# Reading a minibinder's interface with a ferredoxin-type domain

A tyrosine marks the binding site on this target, a 2Fe-2S ferredoxin-type domain-containing protein. Its aromatic ring belongs to a loop that continues through a glycine, an aspartate and a histidine. The binder is a 93-residue minibinder that meets the target with its second and third helices.

Target sequence: MFRIEIDNINGKTKSLYAYGDHSILIELEQQNILINHSCRQGHCGSCILQLLSGDVIHQDSIIHLSQGEILACRATPVTDIKIASRN

Starting binder: SRRRREELYRAAARYIDELSRVVVEQGESEERRRMVRALRRFLELMAQVSPSRRRLVARVFEKNLRDVAAGGSEEIKRIARRIDEVIREWAAQ

Predicted complex (target, then binder):
């Protein structure tokens, strides 16, 4: 179980605990934090966030990501993390 | 070896499934049930990670396993110890 610090994603700044039974995208949706998405397959680039601290792992094959980017729909924290909007 | 890692993976999966059944049978909290589901998901992720990330994922798995066992019944703790033994050997492969 890890802490997710949310730094101004869609106007929301808060902390939550993730059990690791869901992706980061599902955790955000459960907190009513809506991010850009059109992903139906878990491999699209519409759910990209910035990872400001910590580490994640991604499920299955993923698209190319720049340094510090994560796919919220496929990512699971492996440390406490801090995330922000892609900009 | 690859064969030994696959044997250990399957053993861990069986013990996690047993743990899932016990957690339900004993009427454990939704939090503990979520923690057990997280163990299953982490096991699946362990099968997909690169060799360089295996120790990191194993440490996370062991942390989650301790969280599941904390305050659990003796049966839960016994199953958790069996899973821990399997995962430690898997990580050493």
């Amino acid at each position: 179980m890890f802490r997710i610090e949310i730094d101004n994603i869609n106007g929301k700044t808060k902390s939550l605990y993730a059990y690791g039974d869901h992706s980061i995208l599902i955790e955000l949706e459960q907190q009513n934090i809506l991010i850009n998405h059109s992903c139906r397959q878990g491999h699209c680039g519409s759910c990209i966030l910035q990872l400001l601290s910590g580490d994640v792992i991604h499920q299955d094959s993923i698209i190319h990501l720049s340094q510090g980017e994560i796919l919220a729909c496929r990512a699971t924290p492996v440390t406490d993390i801090k995330i922000a909007s892609r900009n | 070896s690859r064969r030994r890692r696959e044997e250990l993976y399957r053993a861990a999966a069986r013990y996690i499934d047993e743990l899932s059944r016990v957690v339900v049978e004993q009427g454990e909290s939704e939090e503990r049930r979520r923690m057990v589901r997280a163990l299953r998901r982490f096991l699946e992720l362990m099968a997909q990670v690169s060799p360089s990330r295996r120790r990191l994922v194993a440490r996370v798995f062991e942390k989650n396993l301790r969280d599941v066992a904390a305050g659990g019944s003796e049966e839960i703790k016994r199953i958790a110890r069996r899973i821990d033994e399997v995962i430690r050997e898997w990580a050493a492969q």

All structures here are computed models of the complex, and every binding outcome is predicted from them rather than measured. Each trial makes a substitution in the reference, meaning the best design so far, which at first is the starting binder.

## Trial 1: R53->Y

Does R53->Y make the binder bind the target better?

Prediction: No, it binds worse. In helix 3, the binder's R53 forms a salt bridge with target D55. Tyrosine has no positive charge to offer and only grazes target I57, a trade that may explain the decline. Binder R41 also loses its hydrogen bond to the backbone of target G20.

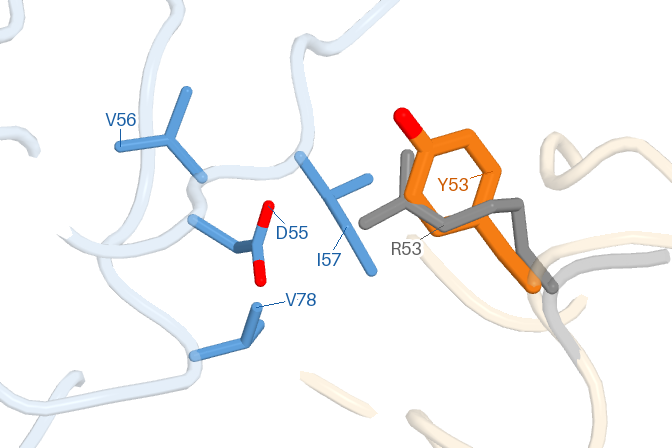
R53->Y near target D55, V56, I57 and V78, with the old side chain in gray, the new one in orange and target residues in blue. Only one of the repeated predictions is pictured each time, with dashes for its possible hydrogen bonds; the text counts only contacts that most of the models share.

## Trial 2: A38->V

Is the interaction with the target likely to be reinforced by A38->V?

Prediction: No, it is likely undermined. Binder A38, in helix 2, rests against target G20 and D21, whereas valine touches Y19 and D21. Elsewhere, binder R34 loses its salt bridge to target E27, and binder K63 lets go of target M1 and F2. The branched side chain may hold the helix away from the loop.

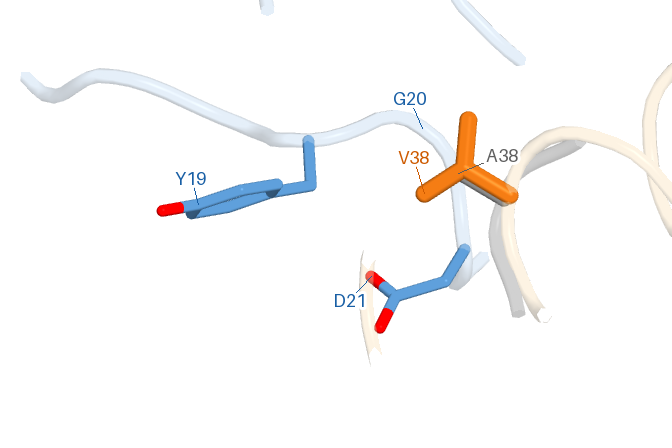
A38->V beside target Y19, G20 and D21.

## Trial 3: R41->K

Weaker or stronger: the binder with R41->K?

Prediction: Neither. From helix 2, binder R41 lies against target D21 and H22 and hydrogen-bonds to T76 and the backbone of G20 and H22. Lysine keeps the charge but only brushes G20, D21 and Q59. Binder R34 gains a hydrogen bond to target H22 and binder F42 reaches target G20, which may compensate. The reference keeps arginine.

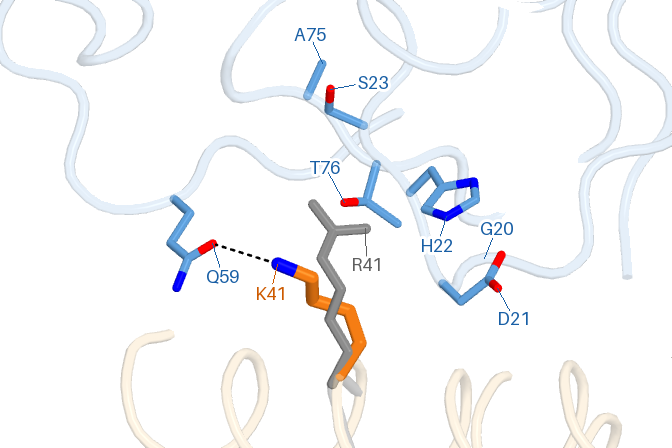
R41->K among target G20, D21, H22, Q59 and T76.

## Trial 4: R34->Y

Does the binder hold the target better with R34->Y?

Prediction: No, it binds worse. Binder R34, in helix 2, lies against target Y19 and D21 and forms salt bridges with D21 and E27. Tyrosine keeps only the Y19 contact, so lost charge pairing is a likely cause. Binder A38 and R41 also lose contact with target G20, as does binder K63 with target F2.

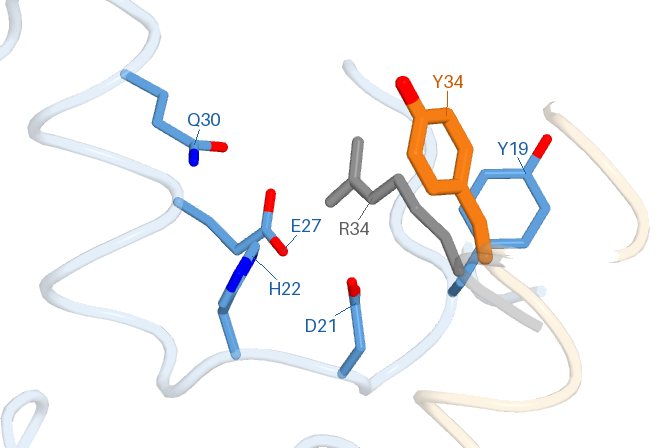
R34->Y near target Y19, D21 and E27.

## Trial 5: A38->M

Is A38->M likely to reinforce the interaction?

Prediction: No, it likely undermines it. Methionine keeps alanine's contacts with target G20 and D21 and adds Y19, while binder K63 slips off target F2. Touching more of the loop brings no predicted benefit, perhaps because even a flexible side chain takes up too much room here.

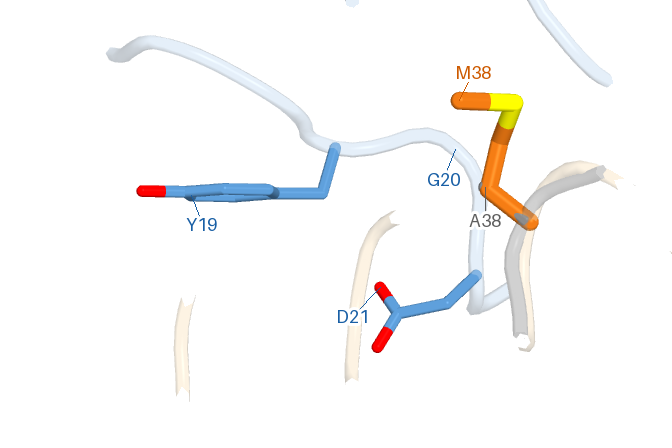
A38->M beside target Y19, G20 and D21.

## Trial 6: A38->G

With A38->G, is the binder weaker or stronger?

Prediction: Stronger. Without alanine's methyl group, the position only skims target Y19, G20 and D21. However, binder F42 now meets target G20, and binder D67 hydrogen-bonds to the backbone of target M1. Glycine usually costs a helix some stability, but here it may let the surfaces settle closer together. A38->G is carried forward in the new reference.

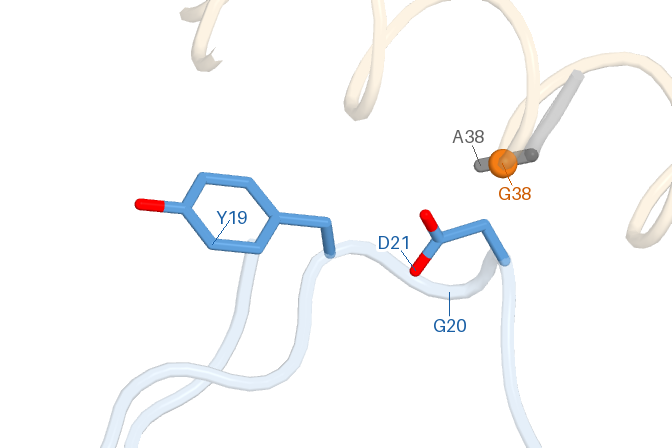
A38->G beside target Y19, G20 and D21.

## Trial 7: R41->A

Does R41->A improve binding to the target?

Prediction: No, binding stays about the same. Alanine gives up arginine's hydrogen bonds to target G20, H22 and T76, leaving a faint touch on G20. Binder F42 loses target G20 too, and binder R53 loses a hydrogen bond to the backbone of target V56. The contacts do not explain why so little changes. The reference stands.

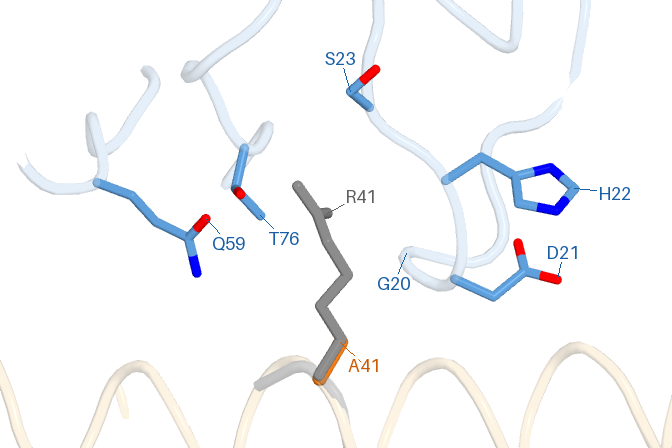
R41->A among target G20, D21, H22 and T76.

## Trial 8: E31->V

Is the interaction likely to be reinforced by E31->V?

Prediction: No, it is likely left as is. Binder E31, in helix 2, both leans on target Y19 and hydrogen-bonds to it. Nonpolar valine keeps only the packing, which suggests that the hydrogen bond is dispensable. The binder's F42 also loses target G20, and its R53 loses target V56. The reference keeps glutamate.

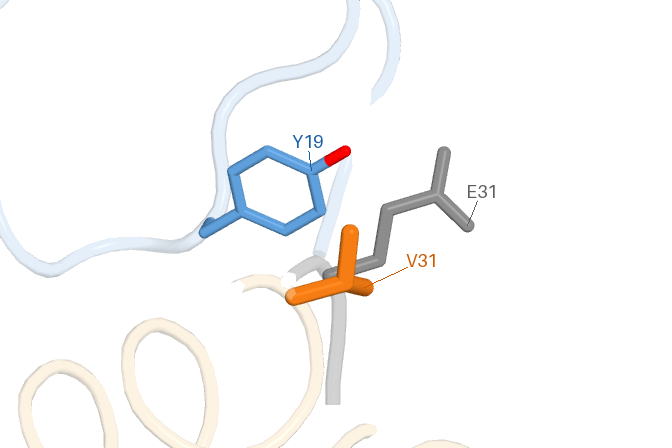
E31->V next to target Y19.

## Trial 9: V49->Y

Weaker or stronger: the binder carrying V49->Y?

Prediction: Neither. Binder V49 sits in the loop between helices 2 and 3, against target I57. Tyrosine touches the same residue, and binder F42 now reaches it as well. The position seems to have room for a ring but little to gain from it, and the reference is unchanged.

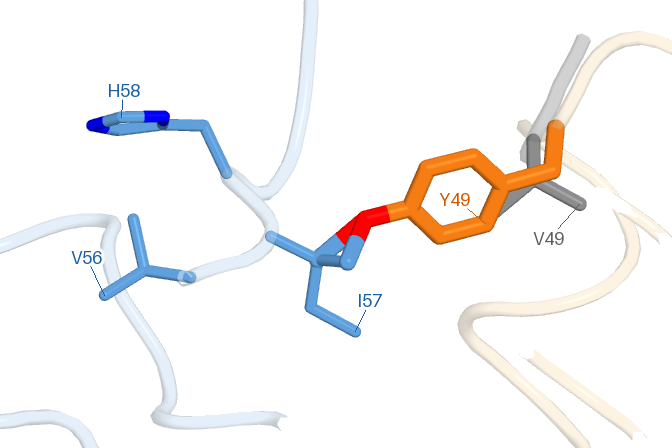
V49->Y near target V56, I57 and H58.

## Trial 10: G38->H

Does G38->H make the binder bind better?

Prediction: No, it binds far worse. The reference's glycine lies lightly against target Y19, G20 and D21. With histidine, modeling finds no reliable arrangement of the complex, so there are no new contacts to read. A bulky ring probably cannot fit where valine and methionine already fare poorly.

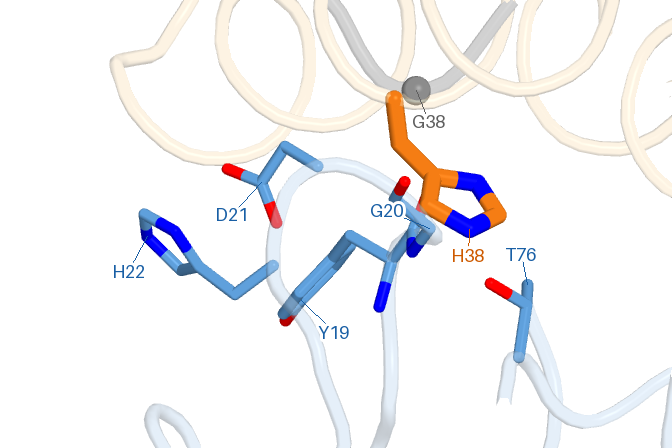
G38->H laid onto the earlier design's pose, near target Y19, G20, D21 and H22.

## Trial 11: R34->Y

Now that the reference carries G38, is R34->Y likely to reinforce the interaction?

Prediction: No, it likely undermines it severely. The substitution again removes the charge that pairs with target D21 and E27, and this time the binder has no dependable placement. The drop is larger than in trial 4, so the cost of a substitution appears to depend on its neighbors, though the contacts do not show how.

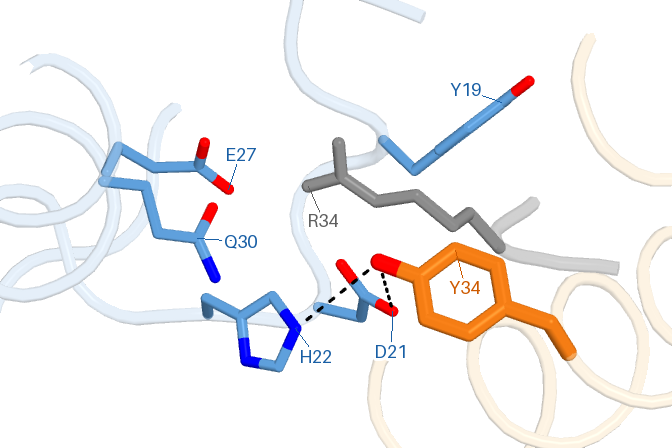
R34->Y near target Y19, D21, H22 and E27.

## Trial 12: R41->D

Is the binder with R41->D weaker or stronger?

Prediction: Much weaker. Arginine lies along target D21 and H22, but the aspartate variant yields no trustworthy complex. Since lysine and alanine are both tolerated, losing arginine's hydrogen bonds is unlikely to be the cause. Repulsion between the new negative charge and target D21 fits all of these results better.

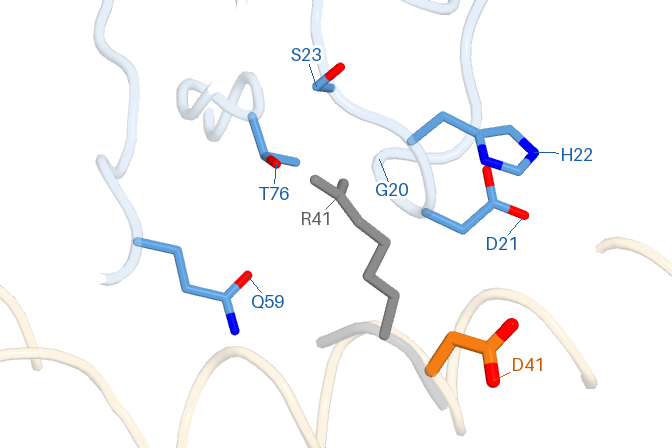
R41->D among target G20, D21, H22 and T76.

## Trial 13: R34->F

Does R34->F give better binding to the target?

Prediction: No, binding is far worse. Phenylalanine could in principle stack against target Y19, but it cannot replace arginine's salt bridges to D21 and E27. The model gives no convincing bound position. As with tyrosine, an uncharged ring seems a poor match for this acidic patch.

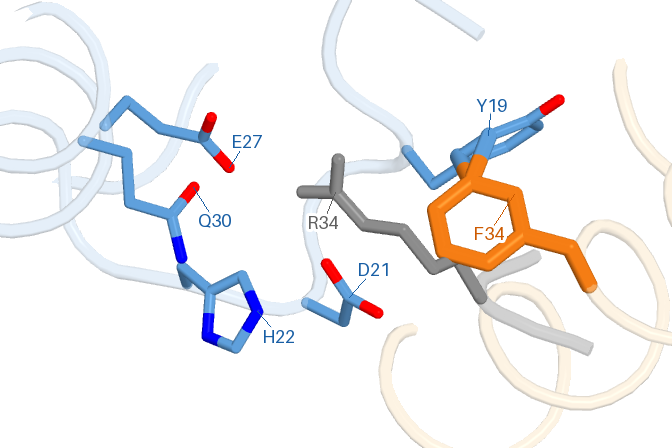
R34->F near target Y19, D21 and E27.

## Trial 14: G38->D

Is the interaction with the target likely to be strengthened by G38->D?

Prediction: No, it is likely undermined, and by a wide margin. Aspartate adds a side chain where glycine just skims target Y19, G20 and D21, and the binder's placement becomes uncertain. Crowding would account for the whole series at this position, and here repulsion from D21 may add to it.

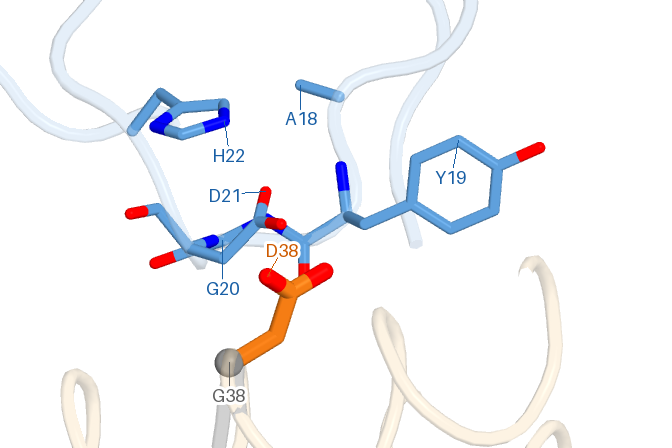
G38->D laid onto the earlier design's pose, near target Y19, G20 and D21.

## Trial 15: R34->A

Weaker or stronger: the binder bearing R34->A?

Prediction: Weaker. Alanine still touches target Y19 but loses D21 and E27. Binder R41 picks up target S23 while dropping its hydrogen bond to the G20 backbone. Because a small replacement also does harm, the missing charge pairing is the likely common cause at position 34, with aromatic bulk perhaps making matters worse.

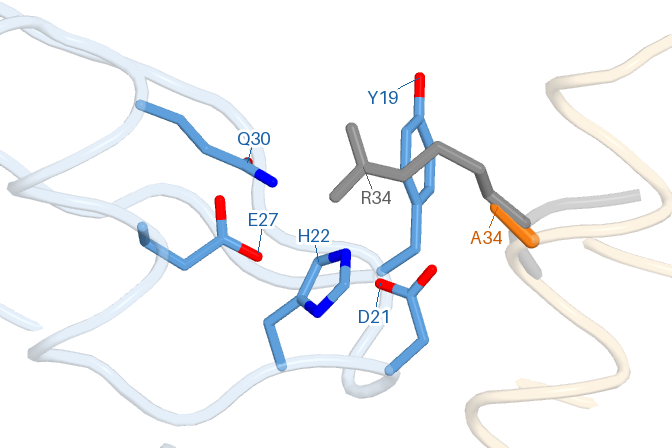
R34->A near target Y19, D21 and E27.

## Trial 16: K63->V

Does K63->V help the binder bind the target?

Prediction: No, binding stays about the same. In helix 3, binder K63 hydrogen-bonds to the backbone of target M1 and rests on F2. Valine keeps just the F2 contact, suggesting that nonpolar packing is enough here. The reference retains lysine.

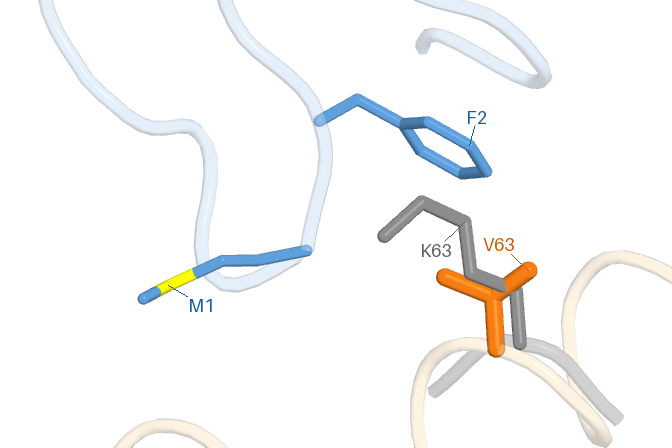
K63->V beside target M1 and F2.

## Trial 17: F61->A

Is F61->A likely to reinforce the interaction with the target?

Prediction: Yes, it is likely reinforced. Neither phenylalanine nor alanine at this helix 3 position makes steady contact with the target, so the effect is presumably indirect, perhaps a shift in how the helices sit. Binder M35 gains packing with target Y17, binder N64 gains packing with target M1, and binder D67 hydrogen-bonds to target Y17.

Some contacts disappear: the hydrogen bonds from binder E31 to target Y19 and from binder R41 to target T76, and the packing of binder F42 on target G20. F61->A is carried forward.

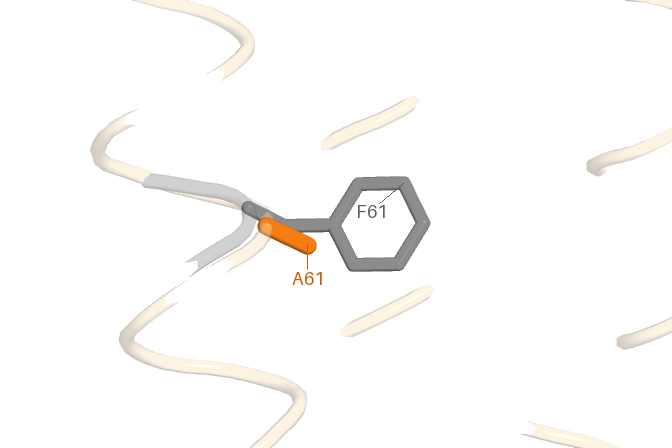
F61->A, with no target residue close enough to be drawn.

## The best design

The best design combines A38->G and F61->A. It is predicted to bind far better than the starting binder, and its interface is modeled with confidence.

Final binder: SRRRREELYRAAARYIDELSRVVVEQGESEERRRMVRGLRRFLELMAQVSPSRRRLVARVAEKNLRDVAAGGSEEIKRIARRIDEVIREWAAQ

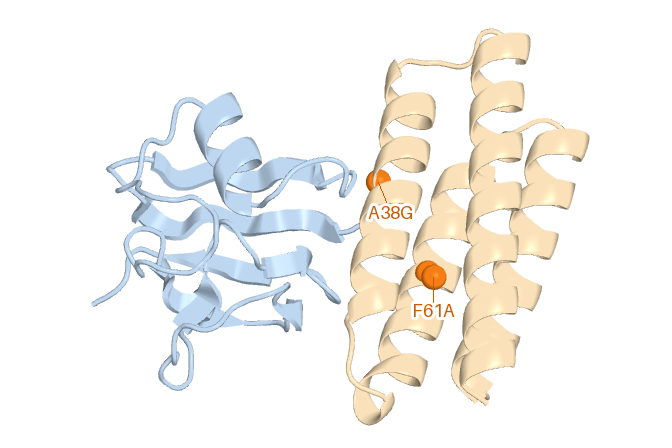
The whole final complex, with the target in pale blue, the binder in pale orange and the side chains that differ from the start as orange spheres.

## What this target wants from a binder

The predictions favor a helix that lies close to the target's Y19 to H22 loop and presents positive charge to its acidic residues. Arginine at binder position 34 pairs with target D21 and E27, and every replacement tried lowers predicted binding. Position 38 does best as glycine, with larger side chains faring worse. Position 41 accepts arginine, lysine or alanine, but an acid there is strongly disfavored.

Nonpolar packing fills out the modeled interface: binder M35 on target M1, Y17 and Y19, F42 on T76, L45 on I57, Q59 and T76, and V60 on F2 and V78. Binder R37 pairs with target D21, Q48 hydrogen-bonds to target D60, and N64 and D67 hold the backbone of target M1. None of these binder positions is varied, so their individual importance is untested.

Binder positions 31 and 63 tolerate valine and position 49 tolerates tyrosine, without predicted gain. Arginine is favored over tyrosine at 53, and alanine over phenylalanine at 61, away from the target. Above all, the predictions argue against bulk at 38, rings in place of R34, and negative charge facing target D21.